Q: The target is ferredoxin, with this sequence: MGAKVRIDRDTCIGCGACTALVPSFFEQNPDDGKAQVTEKYRSGGDPASGDVPDELLNDVKSAAEGCPVSAIKVEE

The starting antibody Fv, its heavy (H:) and light (L:) chains each numbered sequentially, is: VH: EVQLVESGGGLVQPGGSLRLSCAASGFTLSEYIIHWVRQAPGKGLEWVASIYTLGGVTYYADSVKGRFTISADTSKNTAYLQMNSLRAEDTAVYYCARNTKREFDYWGQGTLVTVSS VL: DIQMTQSPSSLSASVGDRVTITCRASQRLNEFGKLAWYQQKPGKAPKLLIYSDSNLQSGVPSRFSGSRSGTDFTLTISSLQPEDFATYYCQQLASGGIWTFGQGTKVEIK

A model of the two together, with the target as the first chain:
């Protein structure tokens, strides 16, 4: 089953760690510098929500675990 | 044991400079967000600045932007607050605190900065 | 920037009383838990009580609880004890990497 991602963009500090780790799934919004899901994987066009393909799941989990403010939630 | 120890406080005249240190032990400082929080005598807590060394980011309260610089030396496991152009309203106890992945879970005991003629 | 307005600024209560302290955010926040509560006794550094709106920090007595309703965040002490004499602060992460404290509530034991 596919996993879901939610990003707490209010808490996000814009450090770029998740974007560097999984650039195909995470990007920095150019206006506020905060993490968002890339358009390809966005759920319903919501930049804070994404559908995680199986091949990226471990990398996305690692990005969530590495977030210094726990702004990335992964639901399986 | 996680510990944060502030030092470098003292008496300084308006317009002067001071550098505070926050020595960390029991954890790797660069892996956490480190904050400076101040408290003027009889007043509340005011967040001042933050650094996340591993992520290469710093943030400042508007009241100190352009005057204060937060930094870290990972080889000494120590964060710093360089305070320039000090004003009487900067008089406070300055705490450093560690951000867990949620909130500020460990605080130092504070160091007093007095800005007075 | 998001402001946290904490009320009341001070209160007096008797041992055993239920005490409620509120922080109101100046803007709507998303559904994620955002608020911490700290206790500070005179001459001491603050101590974390509640994180993510309602989660009790390890070693904190169960008489402390936190909740959220809309933009209002509440700290409750269900039965005030003599050791709860302190000043309480709310705190949250604001947009742009700024952390914001409420103004504080001084709790005095009557």
């Amino acid at each position: 089953m596919g996993a879901k991602v939610r990003i707490d963009r209010d808490t996000c500090i814009g450090c770029g760690a998740c974007t560097a780790l999984v650039p195909s799934f995470f990007e920095q919004n150019p206006d506020d510098g905060k993490a968002q899901v890339t358009e390809k994987y966005r759920s319903g066009g919501d930049p804070a929500s994404g559908d995680v393909p199986d091949e990226l799941l471990n990398d996305v989990k690692s990005a969530a675990e590495g977030c210094p403010v726990s702004a990335i939630k992964v639901e399986e | 044991e996680v510990q944060l120890v502030e030092s470098g406080g003292g008496l300084v005249q308006p317009g002067g400079s001071l550098r505070l240190s926050c020595a960390a032990s029991g954890f790797t400082l660069s892996e956490y967000i480190i904050h400076w929080v101040r408290q003027a005598p009889g007043k509340g807590l005011e967040w001042v600045a933050s650094i996340y060394t591993l992520g290469g980011v710093t943030y400042y309260a508007d009241s100190v932007k352009g005057r204060f610089t937060i930094s870290a030396d990972t080889s000494k496991n120590t964060a710093y607050l360089q305070m320039n152009s000090l004003r009487a309203e900067d008089t406070a106890v300055y705490y450093c605190a560690r951000n867990t992945k949620r909130e500020f879970d460990y605080w130092g005991q504070g160091t007093l900065v007095t800005v007075s003629s | 920037d998001i402001q946290m307005t904490q009320s009341p600024s001070s209160l007096s209560a008797s041992v055993g009383d239920r005490v409620t302290i509120t922080c109101r955010a100046s803007q709507r926040l998303n559904e994620f838990g955002k608020l911490a509560w700290y206790q500070q006794k005179p001459g001491k550094a603050p101590k974390l009580l509640i994180y993510s709106d309602s989660n009790l920090q390890s070693g904190v007595p169960s008489r402390f609880s936190g909740s959220r309703s809309g933009t209002d965040f509440t700290l409750t002490i269900s039965s005030l004890q003599p050791e709860d004499f302190a000043t309480y602060y709310c705190q949250q992460l604001a947009s742009g990497g700024i952390w914001t404290f409420g103004q504080g509530t001084k709790v005095e034991i009557k």

A: All structures and binding effects discussed here are computed, not measured.

Q: L:Ala94 only grazes the target's Asp10. Which direction does the predicted affinity move with L:A94T?

A: Upward, and this variant becomes the reference. The threonine merely brushes the target's Thr11, but contacts shift elsewhere. H:Arg102 now packs and hydrogen-bonds against Thr11, and L:Glu31 gains a salt bridge to Lys73, while L:Asn30 lets go of Asp10 and L:Lys34 of Asp8. The benefit probably comes from this resettling.

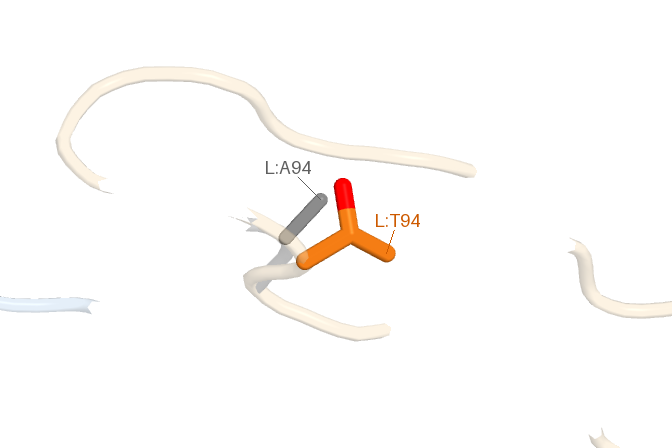
L:A94T, with the old binder laid onto the new pose and no target residue near enough to draw; close-ups show old side chains gray, new ones orange and target residues blue. Each close-up shows one of several predicted models, with close polar atoms joined by dashes; the text goes by what most predictions agree on, which may be fewer bonds.

Q: L:Asn30 hydrogen-bonds to the target's Asp8. Should L:N30D be avoided?

A: Yes, predicted binding drops sharply, and no reliable pose emerges. Aspartate probably swaps a hydrogen-bond donor for a negative charge that repels Asp8.

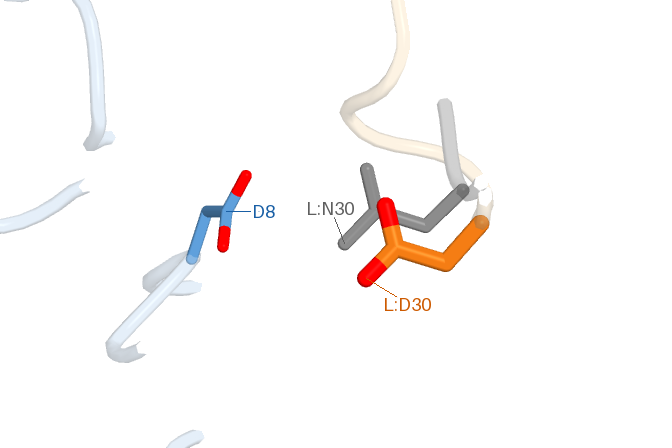
L:N30D with the target's Asp8.

Q: Neither H:Glu103 nor L:Gly33 keeps a steady contact with the target. Might the H:E103H + L:G33S variant be expected to bind more poorly?

A: No, it should bind better, and both mutations enter the reference. Neither new residue engages the target. H:Arg102 even loses its packing against the target's Thr11 and Val69, and L:Glu31 its salt bridge to Lys73, so contacts don't explain the gain. Removing a negative charge or stiffening a loop might help, but neither mutation can be credited alone.

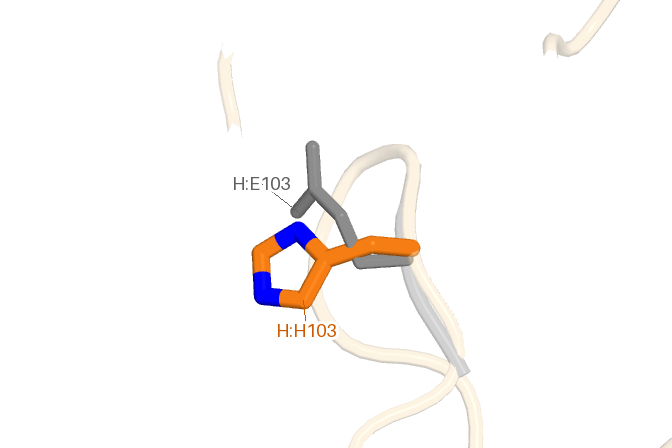
H:E103H, with no target residue near enough to draw.

Q: H:Tyr52 rests against the target's Cys15 and Pro68, and L:Leu93 against Thr11 and Val69. Is the binder predicted to bind better with H:Y52R + L:L93F?

A: No, far worse, and its placement becomes uncertain. Arginine may be a poor substitute for a ring on that nonpolar patch, or phenylalanine may be too bulky for the leucine's space. Either or both could be responsible.

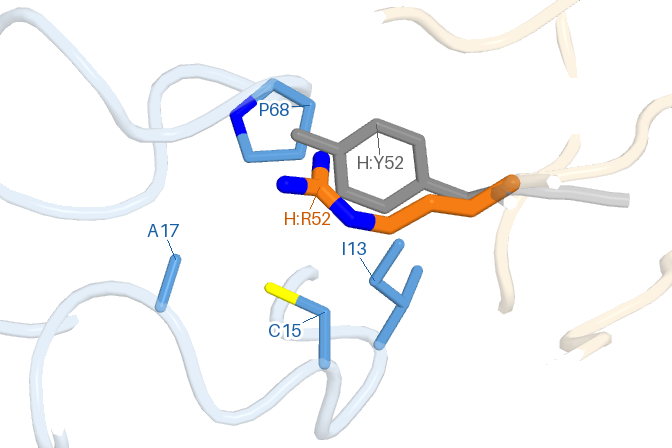
H:Y52R with the target's Ile13, Cys15, Ala17 and Pro68.

Q: L:Thr94 just brushes the target's Thr11. After L:T94V, does the binder bind more or less avidly?

A: Apparently neither; predicted binding looks unchanged, and the reference keeps threonine. Valine makes the same glancing contact, and L:Ser95 now lies against the target's Asp10. The hydroxyl seems dispensable, so the advantage over alanine may lie in the branched shape these two share.

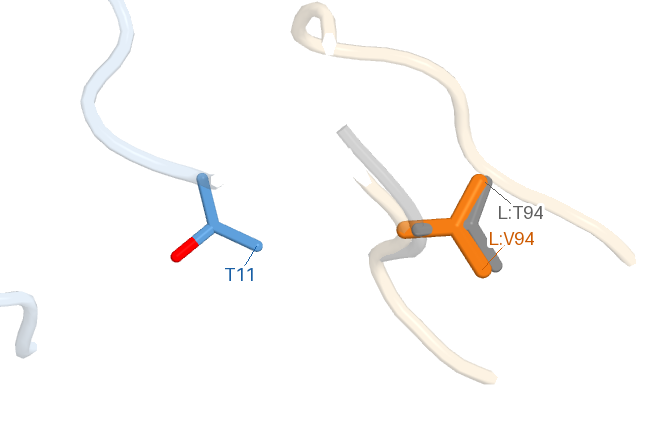
L:T94V with the target's Thr11.

Q: H:Arg102 forms a salt bridge with the target's Asp8 and hydrogen-bonds to Thr11 and the backbone of Val69. Which way does the computed affinity move with H:R102K?

A: Steeply downward, with no dependable pose. Lysine keeps the charge, but its single amino group probably cannot span the partners that arginine's broad guanidinium reaches at once.

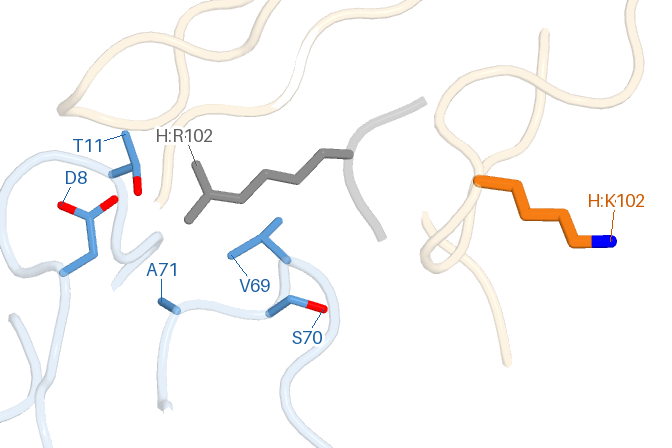
H:R102K laid onto the reference pose, with the target's Asp8, Thr11, Val69, Ser70 and Ala71.

Q: Should H:R102N, which replaces that same arginine linking the target's Asp8, Thr11 and Val69, be avoided?

A: Yes, modelled binding falls a long way. Asparagine keeps the hydrogen bond to the Val69 backbone but loses Asp8 and Thr11. L:Phe32 also slips off the target's Ala71 and Ile72, and L:Trp99 off Val69. Taken with lysine, this suggests that neither charge nor one hydrogen bond is enough here.

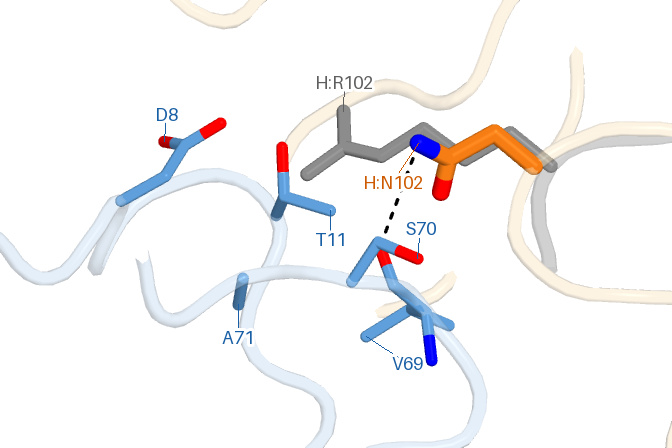
H:R102N with the target's Asp8, Thr11, Val69, Ser70 and Ala71.

Q: H:Val57 sits against the target's Cys15. Might the H:V57Q variant be expected to bind more poorly?

A: Yes, poorer binding is expected, so valine stays. Glutamine still touches Cys15 and adds a hydrogen bond to its backbone. That bond presumably fails to repay the cost of stripping water from a flexible polar side chain and holding it still.

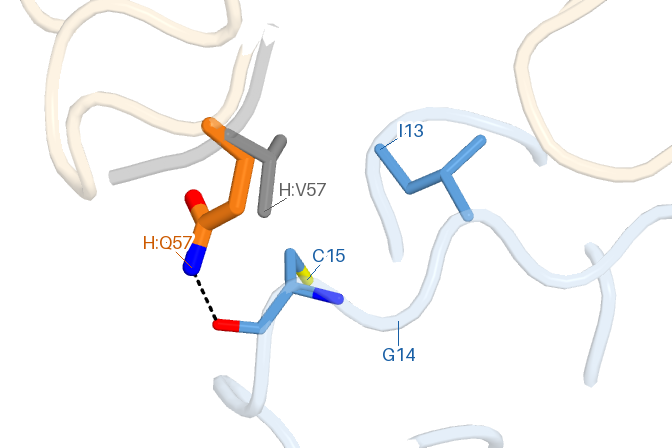
H:V57Q with the target's Ile13, Gly14 and Cys15.

Q: H:His103 has no lasting contact with the target. Does the binder bind better with H:H103Y?

A: No, it is predicted to bind much worse. Tyrosine has no lasting contact either, so the interface offers no explanation. The larger ring might disturb the loop that holds the neighboring H:Arg102.

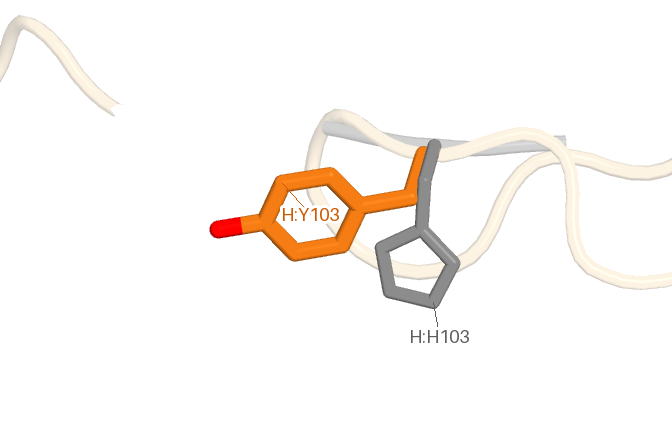
H:H103Y, with no target residue near enough to draw.

Q: L:Leu93 nestles against the target's Thr11 and Val69. After L:L93Q, does the binder bind more or less avidly?

A: Much less avidly, the predictions suggest. Glutamine keeps both contacts and hydrogen-bonds to the Thr11 backbone. H:Lys101 and H:Arg102 also reach the target's Ser70, while L:Phe32 loses Ile72. Despite the added bonds, a polar amide seems to suit this spot less well than leucine's compact hydrocarbon.

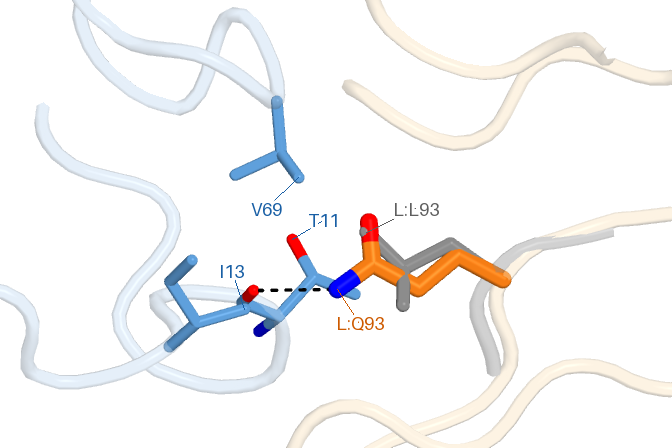
L:L93Q with the target's Thr11, Ile13 and Val69.

Q: L:Phe32 lies against the target's Arg6, Ile7, Asp8, Ala71, Ile72 and Lys73. Which direction does the predicted affinity move with L:F32I?

A: Far downward, and the complex has no trustworthy pose. Isoleucine is also hydrophobic, but it probably cannot fill the space between these two stretches of the target as a flat ring does.

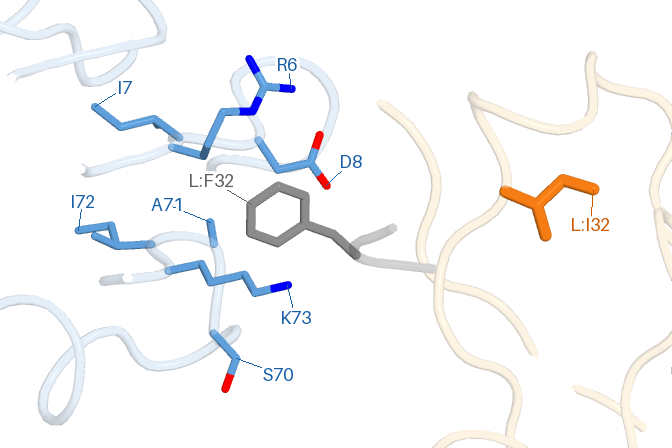
L:F32I laid onto the reference pose, with the target's Arg6 to Asp8 and Ser70 to Lys73.

Q: H:Thr100 makes no consistent contact with the target. Should H:T100N be avoided?

A: No, it boosts predicted binding and joins the reference. Asparagine makes no consistent contact itself, but H:Lys101 now packs against the target's Ser70 and H:Arg102 hydrogen-bonds to that residue's backbone. Asparagine may let the CDR-H3 loop settle more comfortably. Those Ser70 contacts also appeared with L:L93Q, so they alone guarantee nothing.

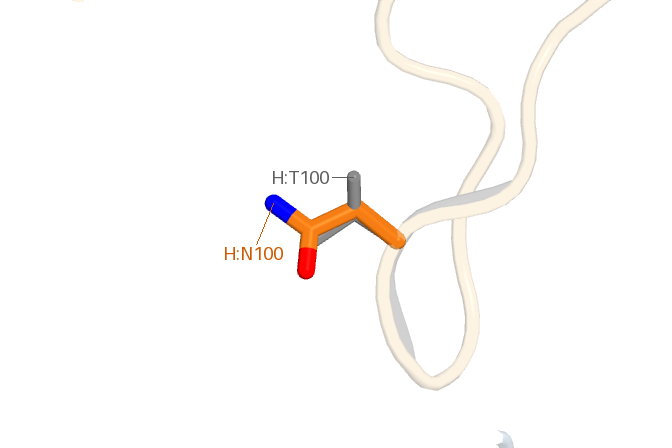
H:T100N, with no target residue near enough to draw.

Q: L:Phe32 still spans the target's Arg6 to Asp8 and Ala71 to Lys73. Might the L:F32Y variant be expected to bind more poorly?

A: Yes, much poorer binding is expected, with no clear pose. Tyrosine keeps the ring, so aromatic character is not sufficient. Its hydroxyl may lack room or be buried without a partner.

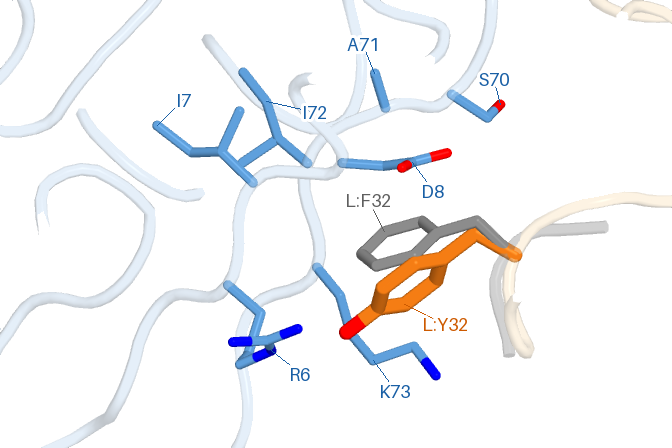
L:F32Y laid onto the reference pose, with the target's Arg6 to Asp8 and Ser70 to Lys73.

Q: H:Val57 touches the target at Cys15. Does the binder bind better with H:V57I?

A: No, about the same by prediction, so the reference keeps valine. Isoleucine retains Cys15 and extends to the target's Gly14 with no evident benefit. Given the glutamine result, the site seems to prefer a branched nonpolar side chain while tolerating an extra carbon.

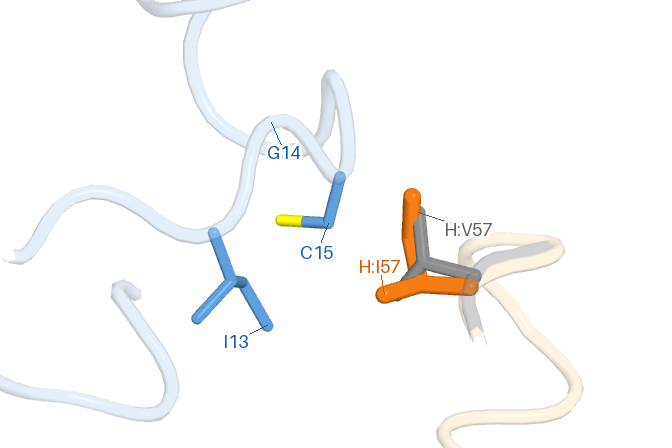
H:V57I with the target's Ile13, Gly14 and Cys15.

Q: L:F32V replaces the ring lying between the target's Arg6 to Asp8 and Ala71 to Lys73. Does the binder then bind more or less avidly?

A: Far less avidly, according to the predictions, and no pose is convincing. Valine is smaller even than isoleucine and likely leaves much of the ring's space empty.

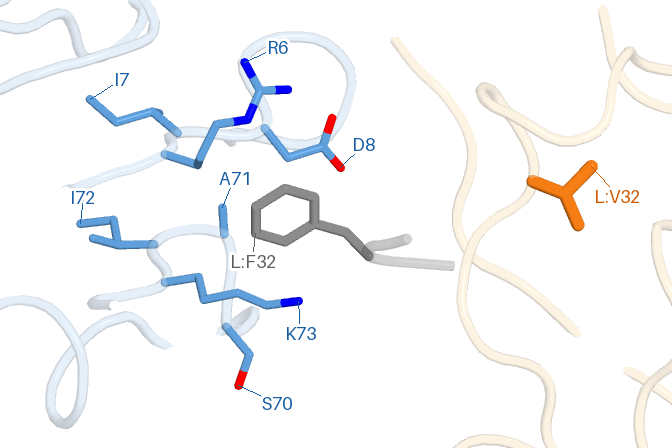
L:F32V laid onto the reference pose, with the target's Arg6 to Asp8 and Ser70 to Lys73.

Q: The target residues around L:Phe32 include the charged Arg6, Asp8 and Lys73. Which way does the modelled affinity move with L:F32Q?

A: Sharply downward, again without a reliable pose. Glutamine could in principle hydrogen-bond to such neighbors, but that apparently cannot replace the ring's packing. All four substitutions point to a site that needs phenylalanine's particular shape and nonpolar surface.

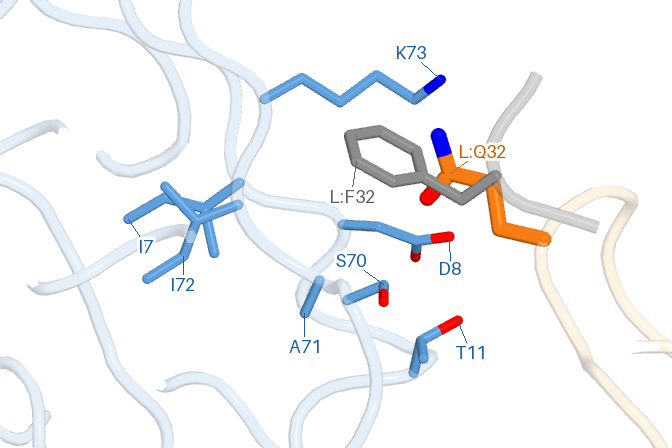
L:F32Q with the target's Ile7, Asp8, Thr11 and Ser70 to Lys73.

Q: Which design comes out best overall?

A: The reference carrying H:T100N + H:E103H + L:G33S + L:A94T. It is predicted to bind far better than the starting design, and its modelled interface is confident. Its sequence is: VH: EVQLVESGGGLVQPGGSLRLSCAASGFTLSEYIIHWVRQAPGKGLEWVASIYTLGGVTYYADSVKGRFTISADTSKNTAYLQMNSLRAEDTAVYYCARNNKRHFDYWGQGTLVTVSS VL: DIQMTQSPSSLSASVGDRVTITCRASQRLNEFSKLAWYQQKPGKAPKLLIYSDSNLQSGVPSRFSGSRSGTDFTLTISSLQPEDFATYYCQQLTSGGIWTFGQGTKVEIK

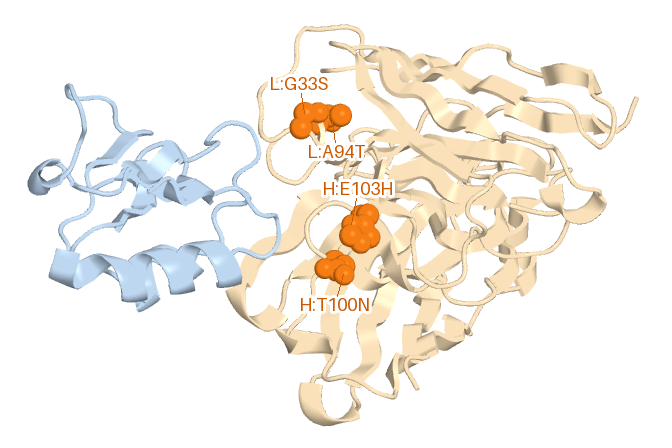
The whole final complex, with the target pale blue, the binder pale orange and the side chains that differ from the start as orange spheres.

Q: What does this target want from a binder?

A: The predictions favor two anchors. One is phenylalanine at L:32, packed between the target's Arg6 to Asp8 and Ala71 to Lys73. The other is arginine at H:102, pairing with Asp8 and hydrogen-bonding to Thr11 and the backbones of Val69 and Ser70. Even close relatives fare badly at both positions.

Around them, the predictions favor a neutral hydrogen-bond donor at L:30 facing the target's Asp8, leucine at L:93 against Thr11 and Val69, and valine or isoleucine at H:57 against Cys15. H:Tyr52 covers Cys15 and Pro68, though it is never changed alone. H:Ile33, H:Tyr59, H:Asn99, H:Lys101, L:Glu31, L:Gly96 and L:Trp99 complete the modelled interface, but their preferences are untested.

The predictions argue against a negative charge at L:30, tyrosine at H:103, and trading nonpolar packing at H:57 or L:93 for glutamine's extra hydrogen bond. Every predicted gain comes from loop positions that make little or no contact with the target. That favors keeping the anchors and tuning their neighbors: asparagine at H:100, threonine or valine at L:94, and histidine at H:103 together with serine at L:33.